A leucine in a loop, flanked by a glutamate and a glycine, was the landmark of this site on ADP-ribose pyrophosphatase from Cyanophyceae. The starting design, a helical minibinder of 74 residues, lay against that loop and the neighbouring strands. All structures and binding effects described here were computed, not measured.

Target sequence: MTNTIALSKSLPIVQWEKFFDQFSGDNRGRHIAIEIIDSELGDQELIKNAPLLAMIYDRPDKGNSLAIEVGKDQMNYAHTVDSPTEISTAQNASGDIVAIWIADAAGRKTLVKLEA

Starting binder: MTKFRRKIFKIIEKSSLGGYSEEEKLEMVNFLINYYVYHKGGKFEKKEEILKELEKIINSENIEELFEEYKKNR

Computed backbone of the complex, before any changes:
Amino acid sequence: MTNTIALSKSLPIVQWEKFFDQFSGDNRGRHIAIEIIDSELGDQELIKNAPLLAMIYDRPDKGNSLAIEVGKDQMNYAHTVDSPTEISTAQNASGDIVAIWIADAAGRKTLVKLEA
Amino acid sequence: MTKFRRKIFKIIEKSSLGGYSEEEKLEMVNFLINYYVYHKGGKFEKKEEILKELEKIINSENIEELFEEYKKNR
């Protein structure tokens, strides 16, 4: 085994807003990659390496979306996942989150990879 | 190649980019999708509307410079 990542854990939907608020605070400045996996669009790398600014879940009465914002002091780029249906995390052996998977209602997946 | 991606390929063939090699035109399909997905920031339209947007992108004056930059990063 080259990486002792624990298997992913699905986040209950009721926890998404609070989880991402805390996650953003704890991980601001960590470098991330963003990739989309879709049967029609193919695998598309959107961000190779950029510092995380925030991940923000807007509950259904706010638009039901997950925003992924990157930038040092100001937002340089944002990617929005519309209507997420499942969100899970992958953790390494130390319990650090190293990836977040987001499935959406369109059948598309978004992968956020975090650097140590 | 999916039906959606074949439609993009045909748009490239009918455009000013149609003179590129077959291999480069196949690579252009992925380039155009990547460009679209990046600039929409996740706010994707229906397939037919995506194709219309890709046609606009193909007709932009700097498309060949963007494609060369894409190739450098792949």

## Trial 1: I33M

Carrying I33M, the binder was predicted to be far weaker than the starting design. Its I33, on helix 2, had rested against the target's L41 and Q44. The methionine variant could not be placed reliably, so its contacts are unknown, but a longer, more flexible chain may have fitted that space poorly.

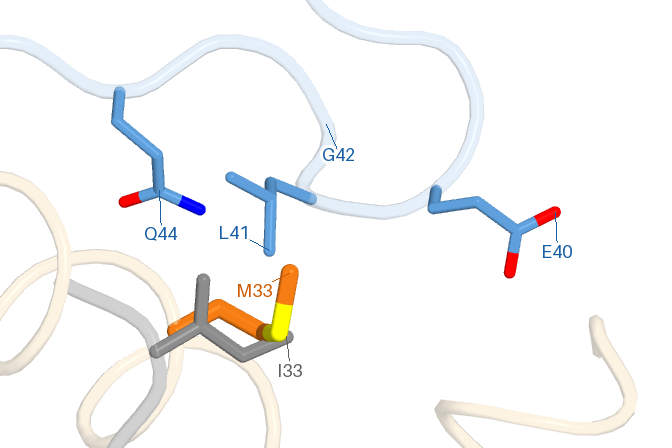
I33M laid onto the earlier pose near target E40, L41, G42 and Q44, with the old side chain gray, the new one orange and target residues blue. Dashes in these pictures mark polar contacts in a single prediction; a bond that most other predictions lack is treated as absent in the text.

## Trial 2: G41L

Predicted affinity fell steeply with G41L, again relative to the starting design. The binder's G41, in the loop after helix 2, had made a backbone-to-backbone hydrogen bond with target T80, and the variant had no trustworthy binding mode. Glycine permits close approach and unusual backbone angles, and leucine may have prevented either.

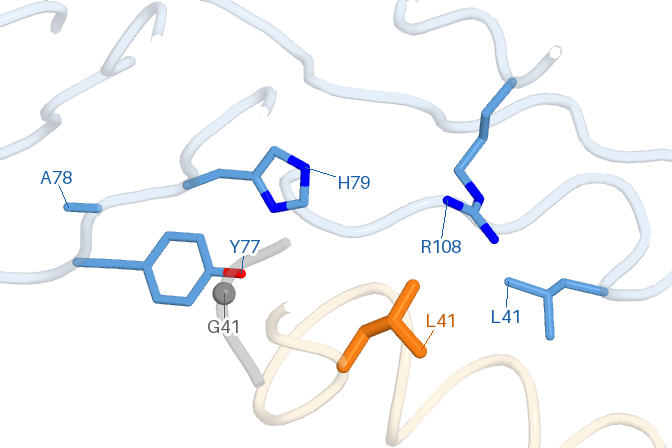
G41L laid onto the earlier pose, with target L41, Y77, A78, H79 and R108.

## Trial 3: V37I

Given V37I, the binder was expected to bind better than the starting design, and the replacement was kept. On helix 2, valine had touched target L46, whereas isoleucine reached Q44 as well. The extra carbon probably filled space along that strand while preserving the branched shape. Other contacts shifted: binder T2 met target E40 and binder F44 met target L41, while F4 left E40 and Y38 left L46.

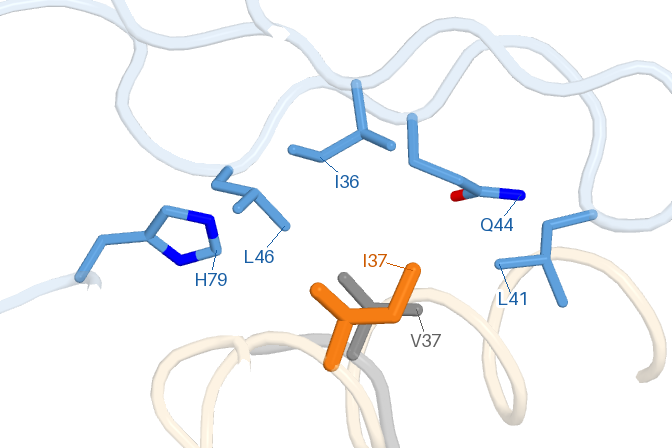
V37I with target I36, L41, Q44, L46 and H79.

## Trial 4: F44H

With F44H, the binder was modelled as much weaker than the best design so far. Its F44, in the loop before helix 3, had lain against target L41 and R108. Histidine sat instead by target D82, D104, A105 and A106, hydrogen-bonding to D104 and the backbone of D82. Those bonds apparently did not make up for the nonpolar contact it had given up.

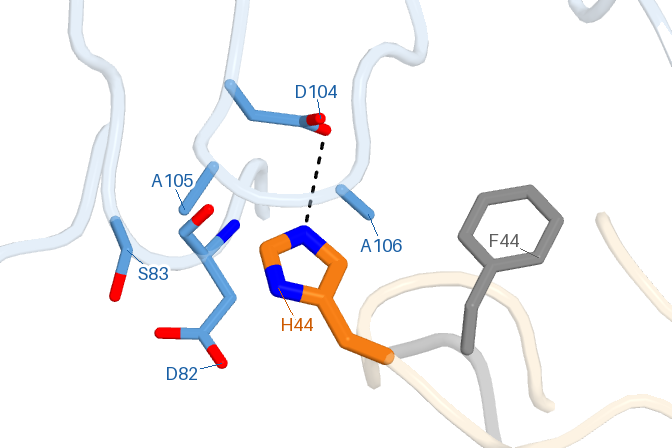
F44H with the old binder laid onto the new pose, near target D82, S83, D104, A105 and A106.

## Trial 5: Y38F

Computed affinity held about level after Y38F, so the best design so far stood. Like the tyrosine on helix 2, phenylalanine leaned on target Y77 and hydrogen-bonded to it through its own backbone. Neither interaction needed the binder's hydroxyl, which presumably contributed little.

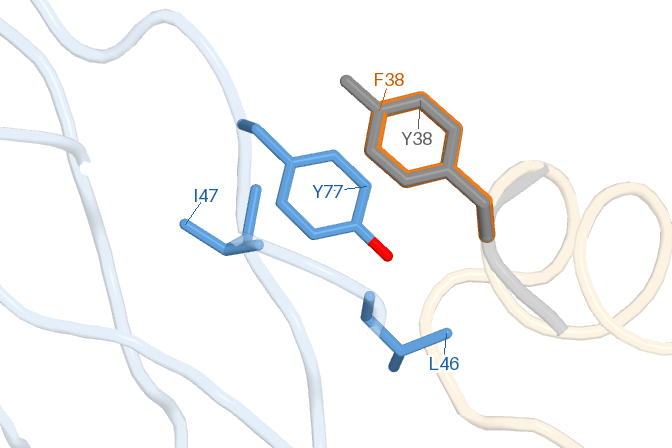
Y38F with target L46, I47 and Y77.

## Trial 6: I33R

Given I33R, the binder was predicted to bind far worse than the best design so far. No dependable pose emerged to compare with isoleucine's fit against target L41 and Q44. Burying a charge there would be costly, but uncharged methionine had also fared badly, so length and shape were the likelier common cause.

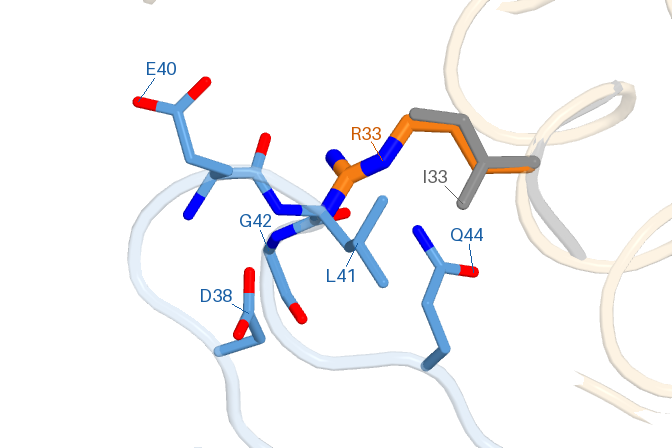
I33R laid onto the earlier pose, with target D38, E40, L41, G42 and Q44.

## Trial 7: F44N

Carrying F44N, the binder came out far weaker in prediction than the best design so far. Asparagine gave up phenylalanine's hold on target L41 and R108 and only grazed D82, S83, A105 and A106. The backbone bond from binder G41 to target T80 also disappeared. As with histidine, a polar side chain seemed unable to keep this loop seated.

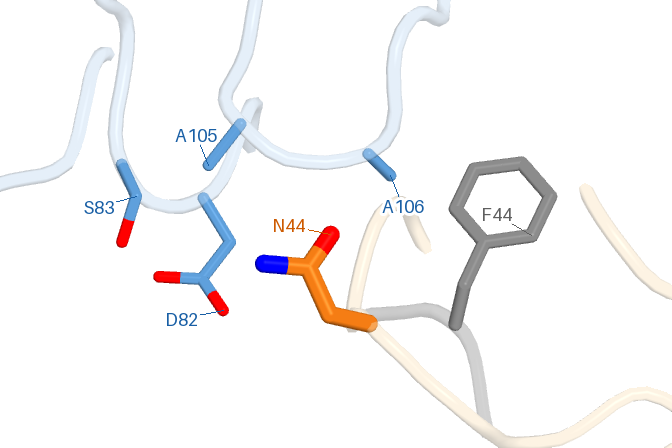
F44N with the old binder laid onto the new pose, near target D82, S83, A105 and A106.

## Trial 8: F44W

Modelled affinity decreased with F44W relative to the best design so far. Tryptophan touched target L41 and R108 just as phenylalanine had, so the contacts did not explain the decline. The larger ring may have been an awkward fit.

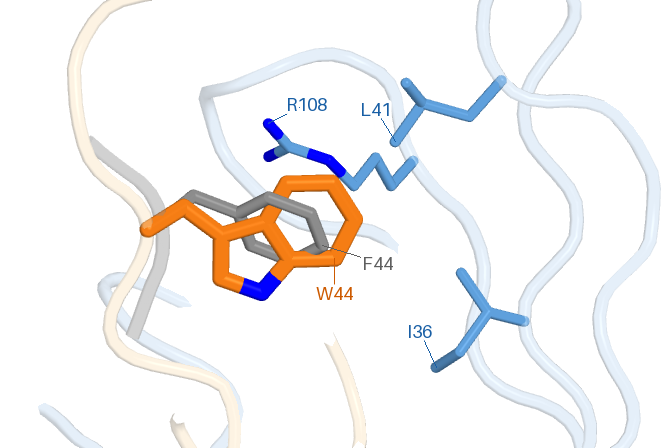
F44W with target I36, L41 and R108.

## Trial 9: N73S

With N73S, the binder was expected to bind better, and this became the best design so far. At the end of helix 4, serine made the same backbone hydrogen bond to target K48 as asparagine had. Nothing in the contacts accounted for the gain.

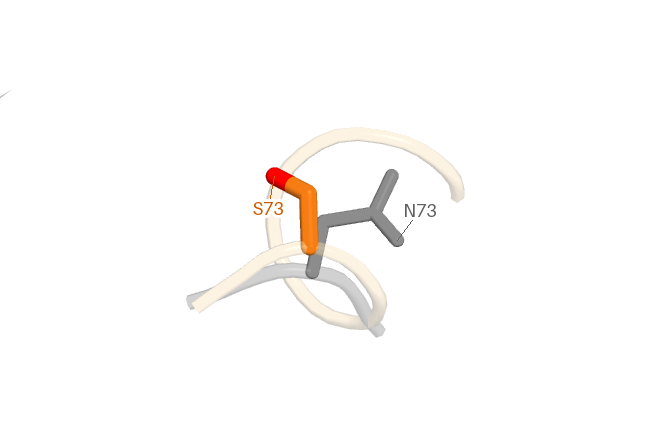
N73S, with no target residue close enough to be drawn.

## Trial 10: R74S

Carrying R74S, the binder was predicted to be weaker than the best design so far. Arginine and serine alike only brushed target K48 from the binder's last position, although binder Y38 lost a contact with target K72. Removing a positive charge near target E45 may have mattered, but the immediate contacts gave no clear reason.

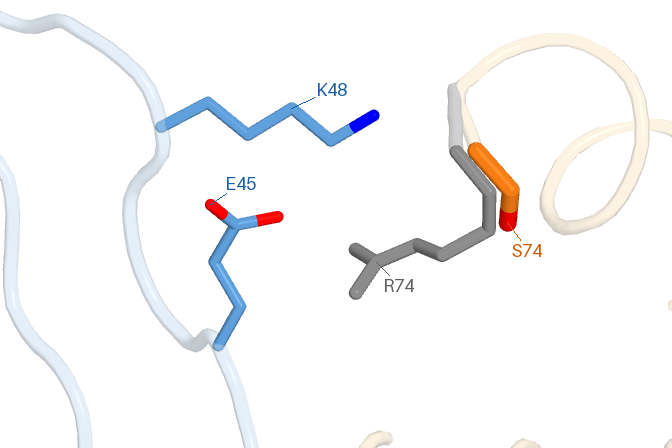
R74S with target E45 and K48.

## Trial 11: F4L

Predicted affinity dropped below that of the best design so far after F4L. In this comparison the phenylalanine on helix 1 touched target E40 and L41, while leucine reached only E40. The smaller side chain probably left the target's leucine less well covered. Elsewhere, binder K43 met target T80 and binder Y38 parted from target K72.

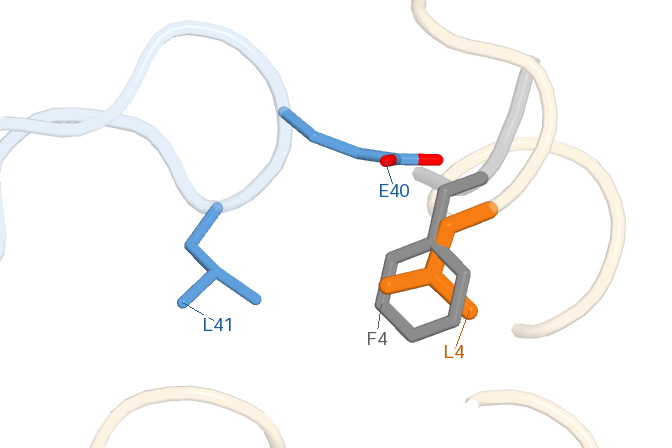
F4L with target E40 and L41.

## Trial 12: F44M

Given F44M, the binder was expected to bind about as well as the best design so far, which stayed in place. Methionine kept phenylalanine's contact with target R108, though not that with L41. This suggested that position 44 needed nonpolar character more than an aromatic ring.

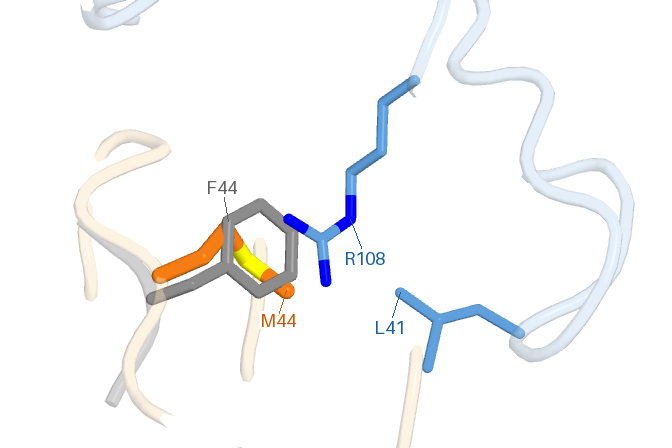
F44M with target L41 and R108.

## Trial 13: F44I

Carrying F44I, the binder was modelled as stronger than the best design so far, and the replacement was carried forward. Isoleucine retained the contacts with target L41 and R108. Binder K43 settled against target T80, while binder T2 lost a hydrogen bond to the backbone of target E40. A compact, branched side chain may have nestled better between the leucine and the arginine's aliphatic stem.

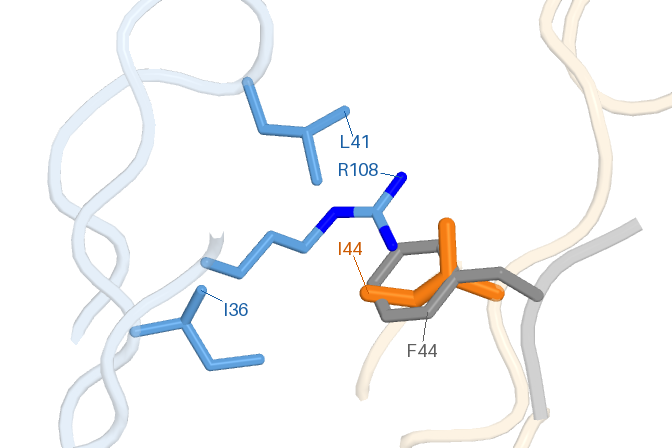
F44I with target I36, L41 and R108.

## Trial 14: N34M

Computed affinity fell far below that of the best design so far with N34M. From helix 2, asparagine had hydrogen-bonded to target Q44 and the backbone of E45, whereas methionine merely skimmed Q44, E45 and L46. Binder N30 also lost its bond to Q44, and K43 its contact with T80. Without an amide, the side chain probably left the strand's polar groups unsatisfied.

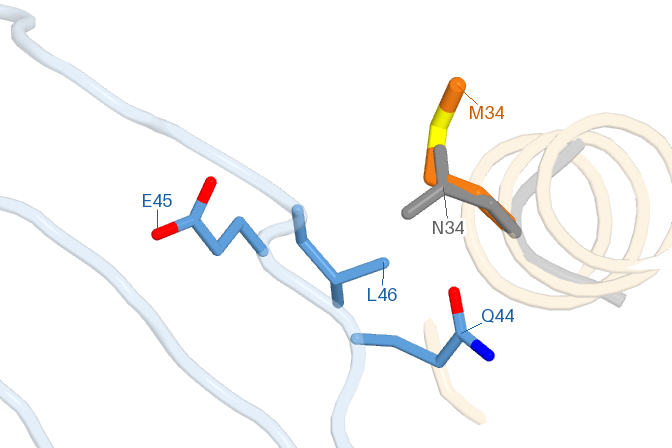
N34M with target Q44, E45 and L46.

## Trial 15: N34Y

Given N34Y, the binder was predicted to bind much worse than the best design so far. Tyrosine lay against target L46 but made none of asparagine's hydrogen bonds, and binder N30 again lost target Q44. The backbone bond to target T80 passed from binder G41 to G42. New nonpolar contact was apparently no substitute for a short, well-placed amide.

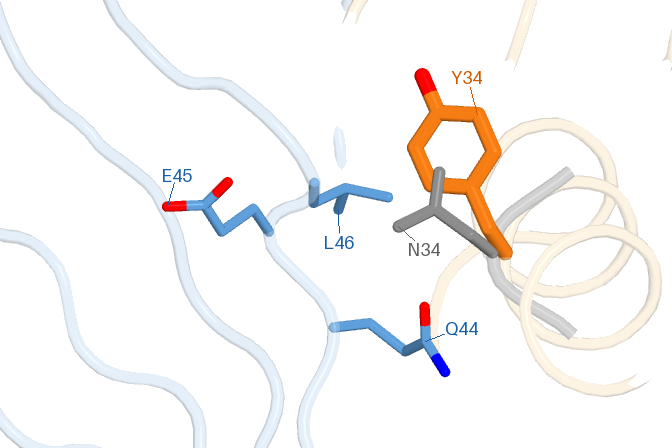
N34Y with target Q44, E45 and L46.

## Trial 16: K47M

With K47M, the binder was expected to be far weaker than the best design so far. The lysine on helix 3 had both lain along target E40 and formed a salt bridge with it, and methionine kept only the touch. Binder T2 and R5 gained hydrogen bonds, but the backbone bonds from binder Y38 and G41 to target Y77 and T80 were lost. The charge pair may have helped position the whole binder.

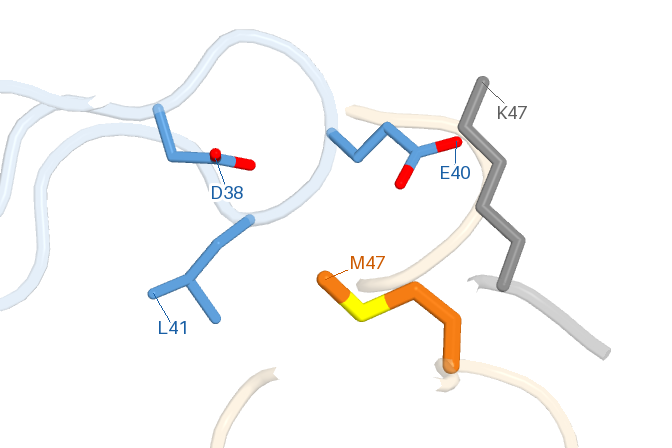
K47M with target D38, E40 and L41.

## Trial 17: I44W

Modelled affinity declined sharply after I44W, relative to the best design so far. Tryptophan kept isoleucine's contact with target R108 but lost L41. The salt bridge from binder K47 to target E40 and the bond from binder N30 to target Q44 also went. As in the earlier tryptophan trial, excess bulk was a plausible cause.

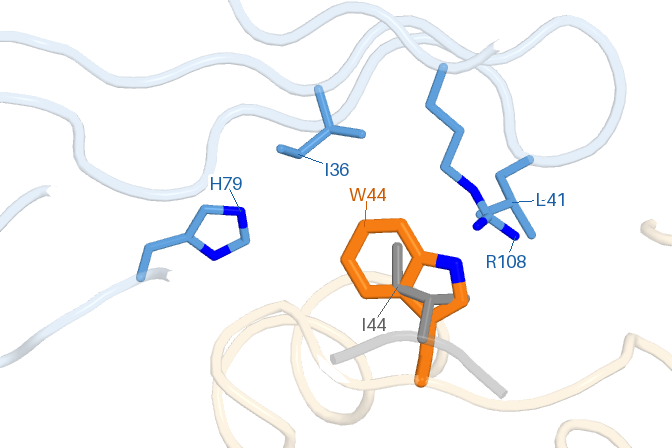
I44W with target I36, L41, H79 and R108.

## Trial 18: Y38M

Given Y38M, the binder was predicted to bind much like the best design so far, and the replacement was not kept. Methionine still touched target Y77 and added L46, but tyrosine's backbone hydrogen bond to Y77 was gone. The gain and the loss may have offset each other.

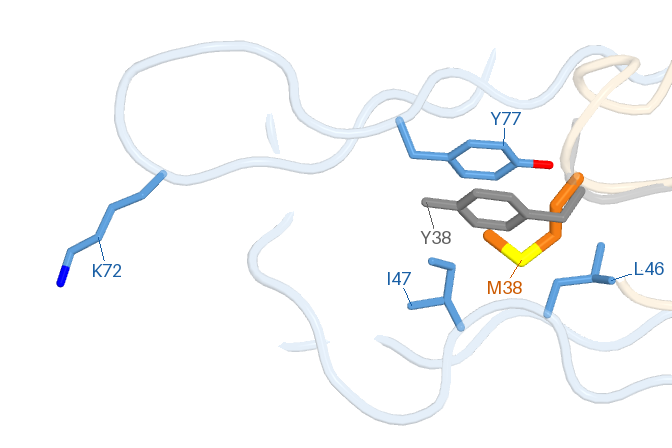
Y38M with target L46, I47, K72 and Y77.

## What the predictions favored

The best design overall combined V37I, N73S and F44I. It was predicted to bind far better than the starting design, with a confidently modelled interface.

Final binder: MTKFRRKIFKIIEKSSLGGYSEEEKLEMVNFLINYYIYHKGGKIEKKEEILKELEKIINSENIEELFEEYKKSR

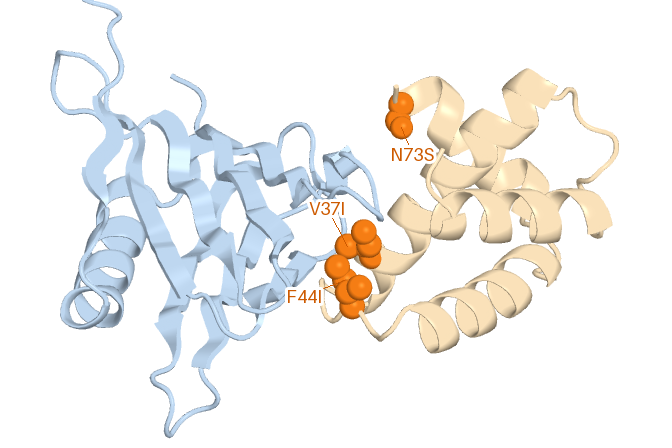
The final complex, with the target pale blue, the binder pale orange and the side chains that differ from the start as orange spheres.

Around target L41, Q44, L46 and R108, the predictions favored compact, branched hydrophobic side chains: isoleucine at binder positions 33, 37 and 44. Position 44 also accepted phenylalanine or methionine, and position 38, against target Y77, tolerated tyrosine, phenylalanine or methionine. Phenylalanine was preferred to leucine at position 4, beside the target's E40 loop.

The polar anchors were binder N34, bonded to target Q44 and the E45 backbone, K47, paired with target E40, and G41, meeting the backbone of target T80. Binder R5 and N30 added hydrogen bonds but were never varied. At the tail, serine was favored at 73 for no evident reason, and arginine at 74, where the final model showed a salt bridge to target E45.

The predictions argued against long, flexible side chains at binder position 33, polar ones or tryptophan at 44, and leucine in place of G41. They also disfavored trading the amide at 34 or the charge at 47 for hydrophobic bulk.